User: A phenylalanine on a helix stands out at this site on a bacterial DUF4258 domain-containing protein.

The target's sequence: MKLIYRKHAIIRMFERGIRDEDIRWVLSSGEIISDYPNDSPYPSRLILGWVDKNPIHVLTAQAEDDQMIVITAYRPDSKLWESDFKRKRP

The starting nanobody: DVQLVESGGGLVQAGGSLRLSCAASGFTFSRDLMYWGRQAPGKGREWVSFIDESGSQTAYASSVKGRFTISRDNAKNTLYLQMNNLKPEDTALYYCAKFSELGEYYSADSWGQGTQVTVSS

Folding the sequences together gives this model.
């Protein structure tokens, strides 16, 4: 599996201290918390993972040739997400 | 063939400064996103600083922000890292690396051998 990145995702990862190995951990061991089958050019999914008890969200899509697109990655804000970080607060 | 060759490392006392250079060849330097990473023995790799194609967008790890400045000279195919107020915890092998453009996306695909920075207390 080869990771390919949107430029914005790379900038956020540097700004947020999210390393490539953190992304790989979330993609391999995380939980799909949202599914966007109608996203273009590929269906996308939001995946929740935990690194050192800190939640990370990765928005990803499976592209052609065994490539995984990292559309964005961020540390979800506890003011915007329920305590399990799976659902947004009302 | 892609080559990234770092230089400018060495031994420096805490509080000192160093300027690292990375000479690039074998690709169109101005098209690629560039970054510096570092690795101390027995530790994982750490992203240090990022710069986009034109130099208009930069980012820094929180541990170096305000002390390090990344820059690039696309006419000379050279990436730089100005490191000020160095601390012993900055001791590491520093390497330059790139993300290659693949249409609308980027892939991490190349890094240099690195240059050693050792900061004594």
């Amino acid at each position: 599996m080869k990771l390919i990145y949107r430029k914005h995702a790379i900038i956020r990862m540097f700004e947020r201290g999210i390393r490539d190995e953190d992304i790989r951990w979330v993609l391999s061991s995380g939980e799909i918390i949202s599914d966007y089958p109608n996203d273009s050019p590929y269906p996308s999914r939001l995946i929740l993972g935990w690194v050192d008890k800190n939640p990370i969200h990765v928005l990803t899509a499976q592209a052609e040739d065994d490539q995984m697109i990292v559309i964005t990655a961020y540390r979800p804000d506890s003011k915007l997400w329920e305590s399990d970080f799976k659902r947004k607060r009302p | 063939d892609v080559q990234l060759v770092e230089s400018g490392g060495g031994l420096v006392q805490a509080g000192g400064s160093l300027r690292l250079s990375c000479a690039a060849s074998g690709f169109t330097f101005s098209r690629d996103l560039m970054y510096w990473g570092r690795q101390a023995p027995g530790k994982g790799r750490e992203w240090v600083s990022f710069i986009d194609e034109s130099g208009s967008q930069t980012a820094y790890a929180s541990s170096v922000k305000g002390r390090f400045t990344i820059s690039r000279d696309n006419a000379k195919n050279t990436l730089y890292l100005q490191m000020n107020n160095l601390k012993p915890e900055d001791t590491a092998l520093y390497y330059c690396a790139k993300f290659s453009e693949l249409g609308e996306y980027y892939s991490a695909d190349s890094w240099g051998q690195g240059t050693q920075v050792t900061v004594s207390s």

How do they meet?

Reply: That residue, target Phe14, lies against nanobody Tyr35, Trp47, Phe50 and Ala59. Nearby, target Lys7 forms salt bridges with Asp52 and Glu53 of CDR2, while CDR3 runs along the target strand carrying Ile4 and Tyr5. Numbering is sequential along each chain. All structures and binding effects here come from a model, with nothing measured in the laboratory.

User: What does Q57L/Y105V do?

Reply: Gln57 in CDR2 only grazes target Lys7 and Ile11, whereas Tyr105 in CDR3 covers target Ile4, Tyr5, Arg6 and Ile69. The variant comes out far behind the start in the prediction. Leu57 remains peripheral, and Val105 reaches only Ile4 and Tyr5. Valine is probably too short to replace the ring, though neither mutation is isolated.

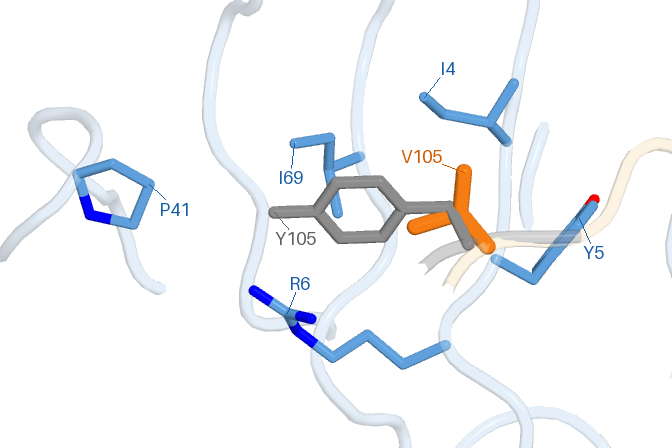
Y105V, with the old side chain gray, the new one orange, and target Ile4, Tyr5, Arg6, Pro41 and Ile69 blue. The close-ups each come from a single predicted structure, whose polar contacts are dashed; the description keeps to bonds found in a majority of the models.

User: And A108M?

Reply: Ala108 in CDR3 has no lasting contact with the target. The mutation is predicted to be advantageous, and this variant becomes the running best. Met108 reaches target Tyr5 and Asp20, suggesting that its long, flexible chain fills unused space. Framework Trp47 also gains contact with target Gly17 and Arg19, plus a hydrogen bond to the Ile18 backbone.

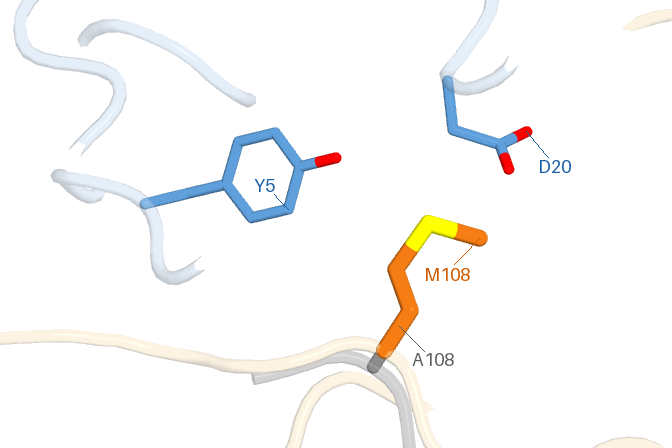
A108M beside target Tyr5 and Asp20.

User: What about L33Q on that background?

Reply: Leu33 in CDR1 rests against target Lys7. This variant is expected to be a much weaker binder than the running best. Gln33 still meets Lys7, but binder Phe99 loses target Tyr5. A polar amide may suit the lysine's hydrocarbon stem less well than leucine does.

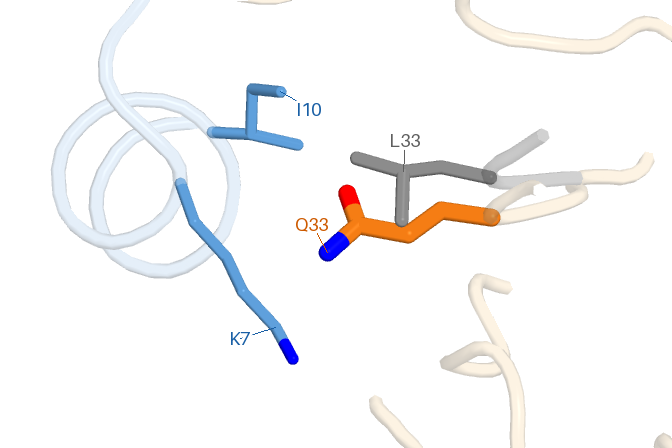
L33Q with target Lys7 and Ile10.

User: How does Y35F fare?

Reply: Tyr35 in CDR1 sits against target Phe14. Removing its hydroxyl is predicted to destabilize the complex. Phe35 keeps that contact, while binder Trp47 trades target Gly17 for Asp20. These contacts do not clearly explain the loss.

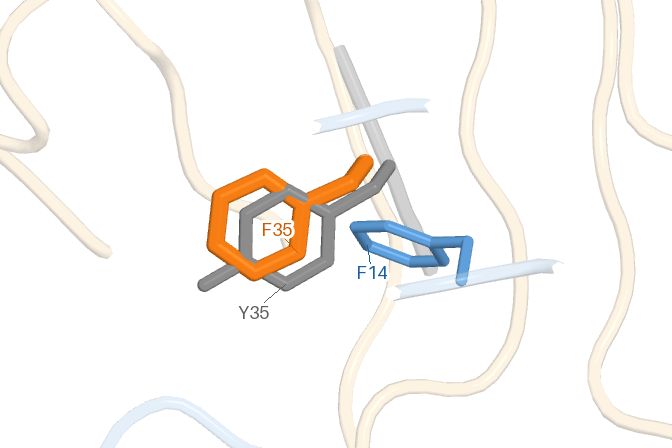
Y35F next to target Phe14.

User: What happens with Y106R?

Reply: Tyr106 in CDR3 makes a backbone-to-backbone hydrogen bond with target Tyr5 and leans on Lys7 and Ile10. The mutation is predicted to be very damaging. Arg106 retains the hydrogen bond and Ile10 but loses Lys7, and binder Trp47 loses target Gly17. Replacing a ring with a positive charge beside a lysine plausibly costs packing and adds repulsion.

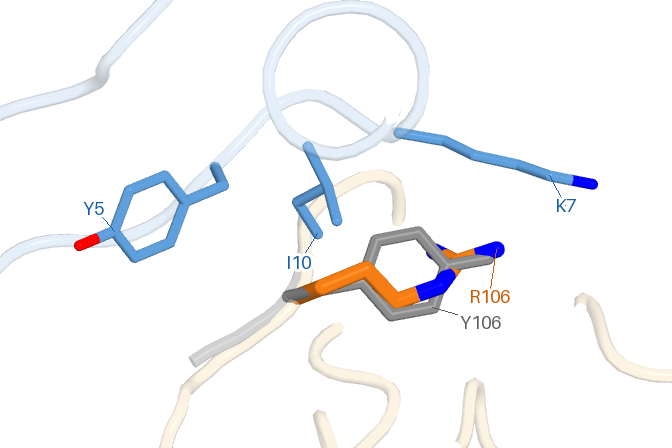
Y106R among target Tyr5, Lys7 and Ile10.

User: And Q57E/M108K?

Reply: Binder Gln57 skims target Lys7 and Ile11, and Met108 contacts target Tyr5 and Asp20. The pair comes out behind in the prediction. Glu57 forms a salt bridge with Lys7, while Lys108 keeps Asp20 but loses Tyr5. The new bridge may not repay the cost of shielding charged groups from water, but the two effects cannot be separated.

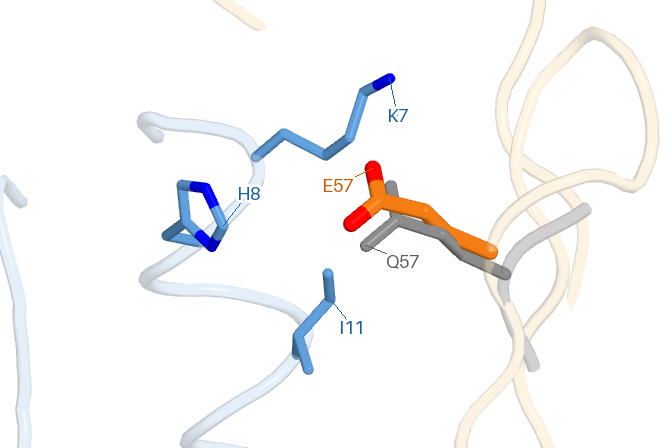
Q57E with target Lys7, His8 and Ile11.

User: What does F50L/Y106W give?

Reply: Phe50 in CDR2 sits on target Ile10, Ile11 and Phe14, while Tyr106 bonds to the backbone of target Tyr5 and touches Lys7 and Ile10. The variant is expected to be a stronger binder, so both mutations join A108M in the running best. Leu50 and Trp106 keep the same partners, and binder Ala59 gains target Ile11. A smaller aliphatic group and a broader ring may together fit the helix more closely, though neither can be credited alone.

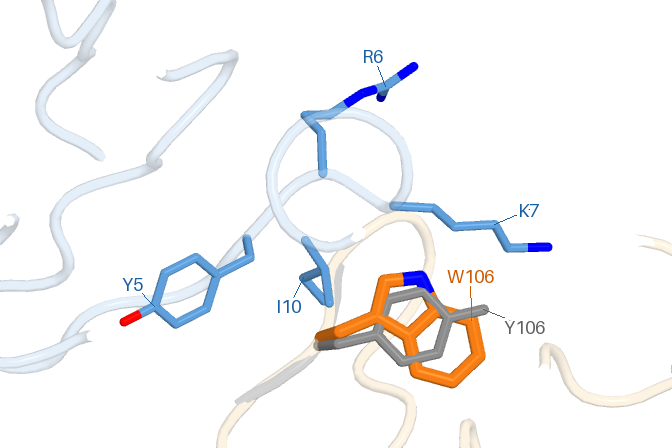
Y106W beside target Tyr5, Arg6, Lys7 and Ile10.

User: How about F99K/S107G?

Reply: In CDR3, Phe99 now nestles against target Tyr5, Ile10 and Phe14, and Ser107 brushes target Lys2, Leu3 and Ile4. These mutations are predicted to destabilize the complex greatly. Lys99 keeps Ile10 and forms a salt bridge with target Asp20 but loses the aromatic partners, while Gly107 only skims Leu3.

Binder Leu50 loses target Ile10 and Ile11, which binder Leu33 and Gln57 respectively pick up, and Trp47 loses its hydrogen bond. A charge probably disrupts this hydrophobic cluster, and glycine may loosen the loop.

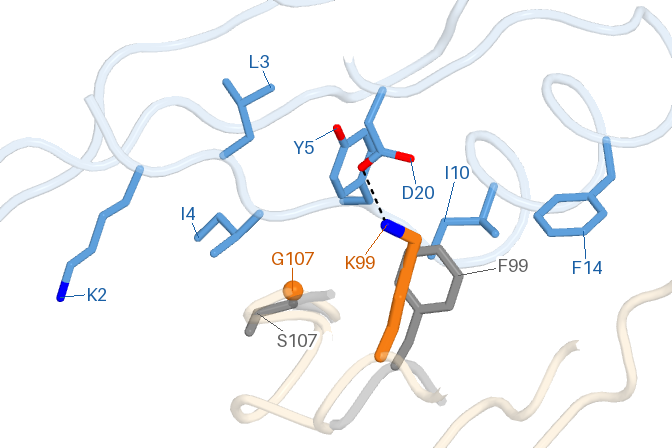
F99K/S107G with target Lys2, Leu3, Ile4, Tyr5, Ile10, Phe14 and Asp20.

User: And S107N/M108F?

Reply: Ser107 lightly touches target Lys2, Leu3 and Ile4, and Met108 at this point rests on target Asp20. The prediction puts this variant far behind. Asn107 grazes Leu3, and Phe108 contacts target Tyr5 and Asp20, while binder Phe99 loses Tyr5. The rigid new ring may compete with Phe99, although asparagine could also contribute.

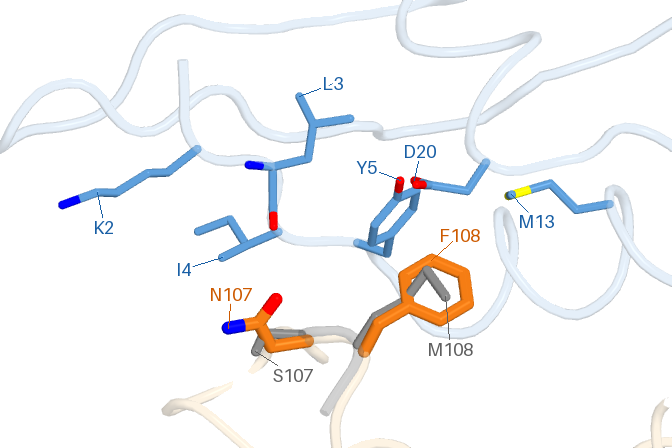
S107N/M108F with target Lys2, Leu3, Ile4, Tyr5, Met13 and Asp20.

User: What is the effect of E104D/Y105Q?

Reply: Glu104 in CDR3 has a salt bridge to target Arg6, and Tyr105 spans target Ile4, Tyr5, Arg6 and Ile69. A weaker binder is expected. Asp104 scarcely reaches Arg6, and Gln105 keeps only the isoleucines. The shorter acid and the missing ring could each reduce the loop's hold.

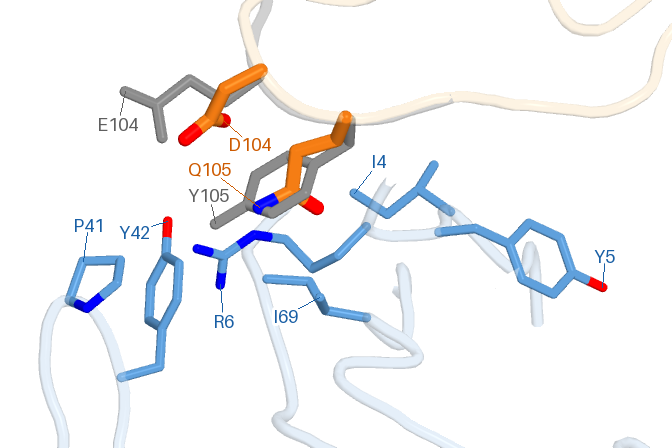
E104D/Y105Q near target Ile4, Tyr5, Arg6, Pro41, Tyr42 and Ile69.

User: What about E53R/F99L?

Reply: Binder Glu53 pairs with target Lys7, and Phe99 meets target Tyr5, Ile10 and Phe14. The combination is predicted to be severely damaging. Arg53 finds no stable partner, and Leu99 holds only Ile10. Binder Leu33, Tyr35 and Trp47 lose target Lys7, Phe14 and Gly17 respectively, although binder Ala59 gains Phe14 and Met108 gains Tyr5. Charge reversal and reduced hydrophobic coverage are both plausible causes.

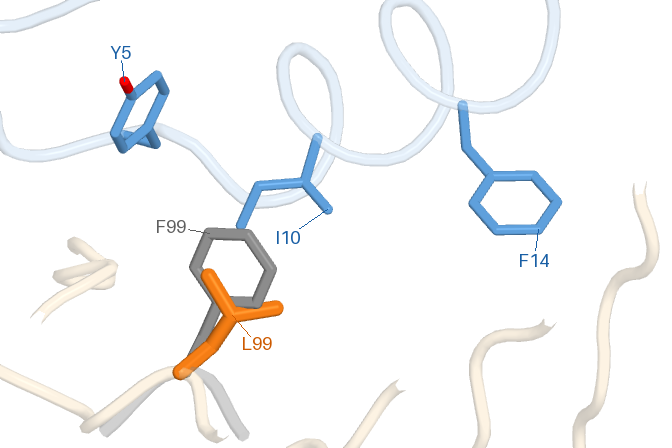
F99L facing target Tyr5, Ile10 and Phe14.

User: And L50K/E104D?

Reply: Leu50 covers target Ile10, Ile11 and Phe14, while Glu104 pairs with target Arg6. This variant falls far behind in the prediction. The model cannot place it reliably on the target, so its contacts are unknown. Lysine on a hydrophobic patch is a reasonable suspect, but E104D may share the blame.

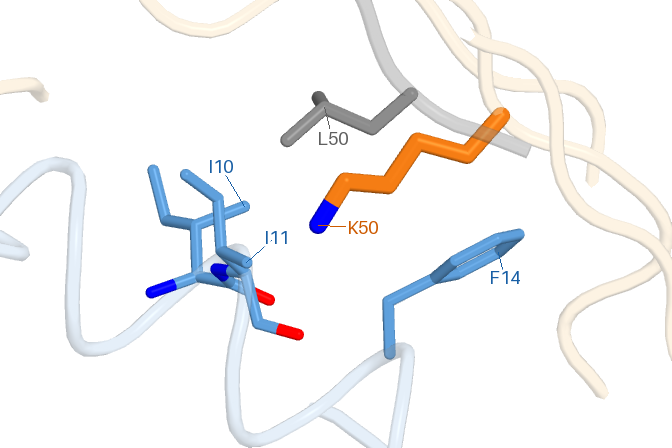
L50K with target Ile10, Ile11 and Phe14.

User: How does Q57Y/E104Y compare?

Reply: Gln57 lies at the fringe of target Lys7 and Ile11, and Glu104 supplies the bridge to target Arg6. The pair is predicted to destabilize the complex substantially. Tyr57 settles on Ile11 and hydrogen-bonds to target Glu15, while Tyr104 holds Arg6 through a backbone hydrogen bond.

Binder Asp52 loses its salt bridge with Lys7, Trp47 loses target Met13 and Ala59 loses Ile11, though Leu33 gains target Ile10. The lost charge pairs may outweigh the added contacts.

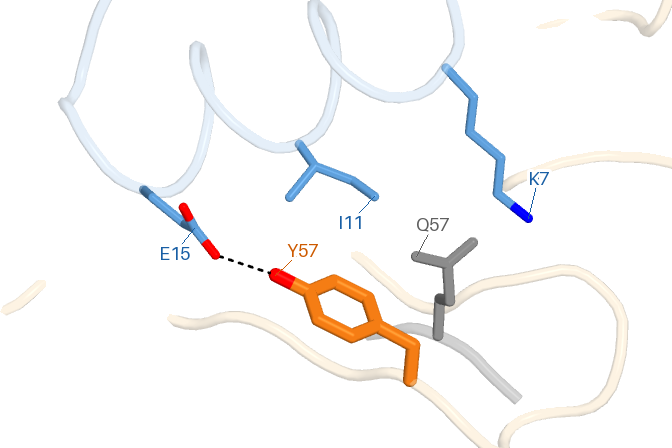
Q57Y beside target Lys7, Ile11 and Glu15.

User: What does L102V/S107R do?

Reply: Both CDR3 residues make only glancing contact, Leu102 with target Lys2 and Ile4, and Ser107 with those and Leu3. The variant comes out ahead in the prediction and becomes the running best. Val102 brushes target Gln67, Arg107 skims Leu3 and Ile4, and binder Phe99 loses target Phe14. Nothing in these contacts accounts for the gain.

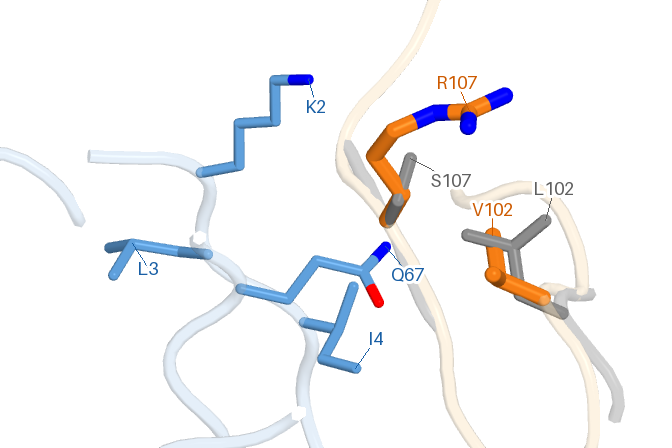
L102V/S107R near target Lys2, Leu3, Ile4 and Gln67.

User: And W106Y/M108G?

Reply: Trp106 bonds to the backbone of target Tyr5 and lies against Lys7 and Ile10, while Met108 touches target Asp20. The variant is expected to be a weaker binder than the new running best. Tyr106 keeps the same partners, but Gly108 has no persistent contact. Binder Leu50 loses target Ile11, and Phe99 regains target Phe14. Losing methionine's reach may matter, as may the smaller ring.

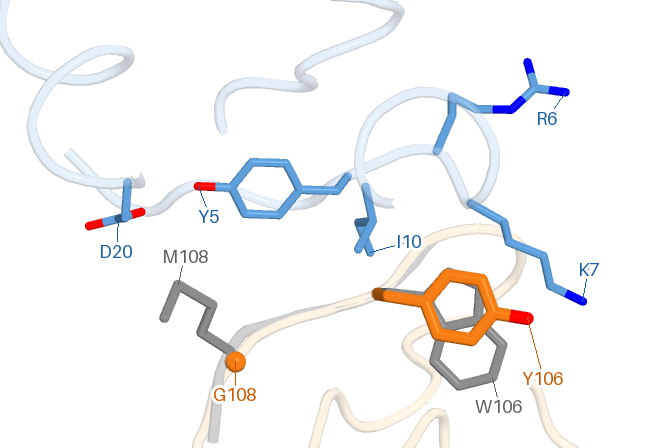
W106Y/M108G with target Tyr5, Arg6, Lys7, Ile10 and Asp20.

User: What about W106Y/M108S?

Reply: Again, Trp106 starts against target Tyr5, Lys7 and Ile10, and Met108 against target Asp20. These mutations are predicted to be damaging. Tyr106 preserves the contacts, but Ser108 does not hold Asp20. This suggests that glycine's flexibility is not the whole explanation for the previous result, although both variants share W106Y.

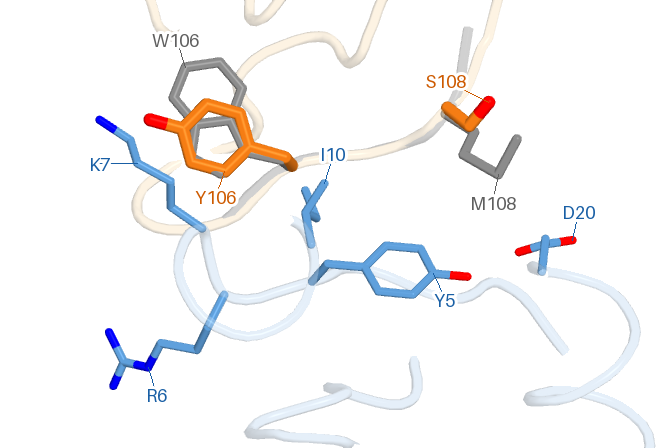
W106Y/M108S with target Tyr5, Arg6, Lys7, Ile10 and Asp20.

User: Which design is best overall?

Reply: F50L/L102V/Y106W/S107R/A108M, which comes out far ahead of the start in the prediction and has a confidently modelled interface.

Its sequence: DVQLVESGGGLVQAGGSLRLSCAASGFTFSRDLMYWGRQAPGKGREWVSLIDESGSQTAYASSVKGRFTISRDNAKNTLYLQMNNLKPEDTALYYCAKFSEVGEYWRMDSWGQGTQVTVSS

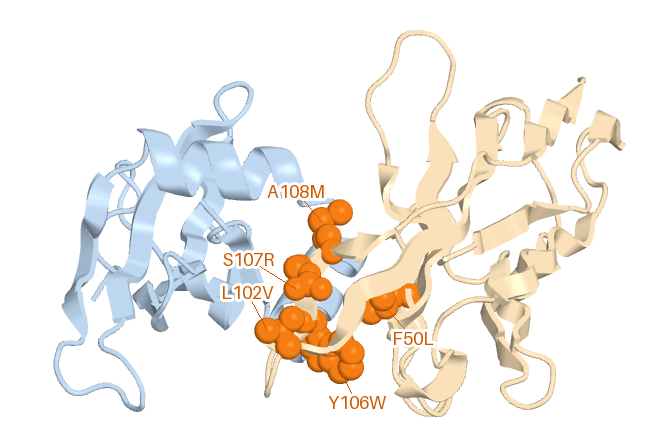
The whole final complex, with the target pale blue, the binder pale orange and side chains that differ from the start as orange spheres.

User: So what does this target want from a binder?

Reply: The predictions favor hydrophobic cover over target Ile10, Ile11, Met13 and Phe14, supplied by binder Tyr35, Trp47, Leu50 and Phe99. Around target Lys7, they favor the binder's acidic Asp52 and Glu53, with nonpolar packing from Leu33. Along the target strand, they favor aromatic residues at binder positions 105 and 106, with the backbone of 106 bonded to target Tyr5. Methionine is preferred at 108 and glutamate appears worth keeping at 104, while Val102 and Arg107 are supported only as a pair.

They disfavor positive charge at binder positions 50, 53, 99 and 106, glutamine at 33, removal of the Tyr35 hydroxyl, and smaller side chains at 99, 105 and 108, though much of that evidence comes from paired mutations. An added salt bridge or hydrogen bond is not predicted to pay off in the variants that give up established hydrophobic packing or charge pairs for it.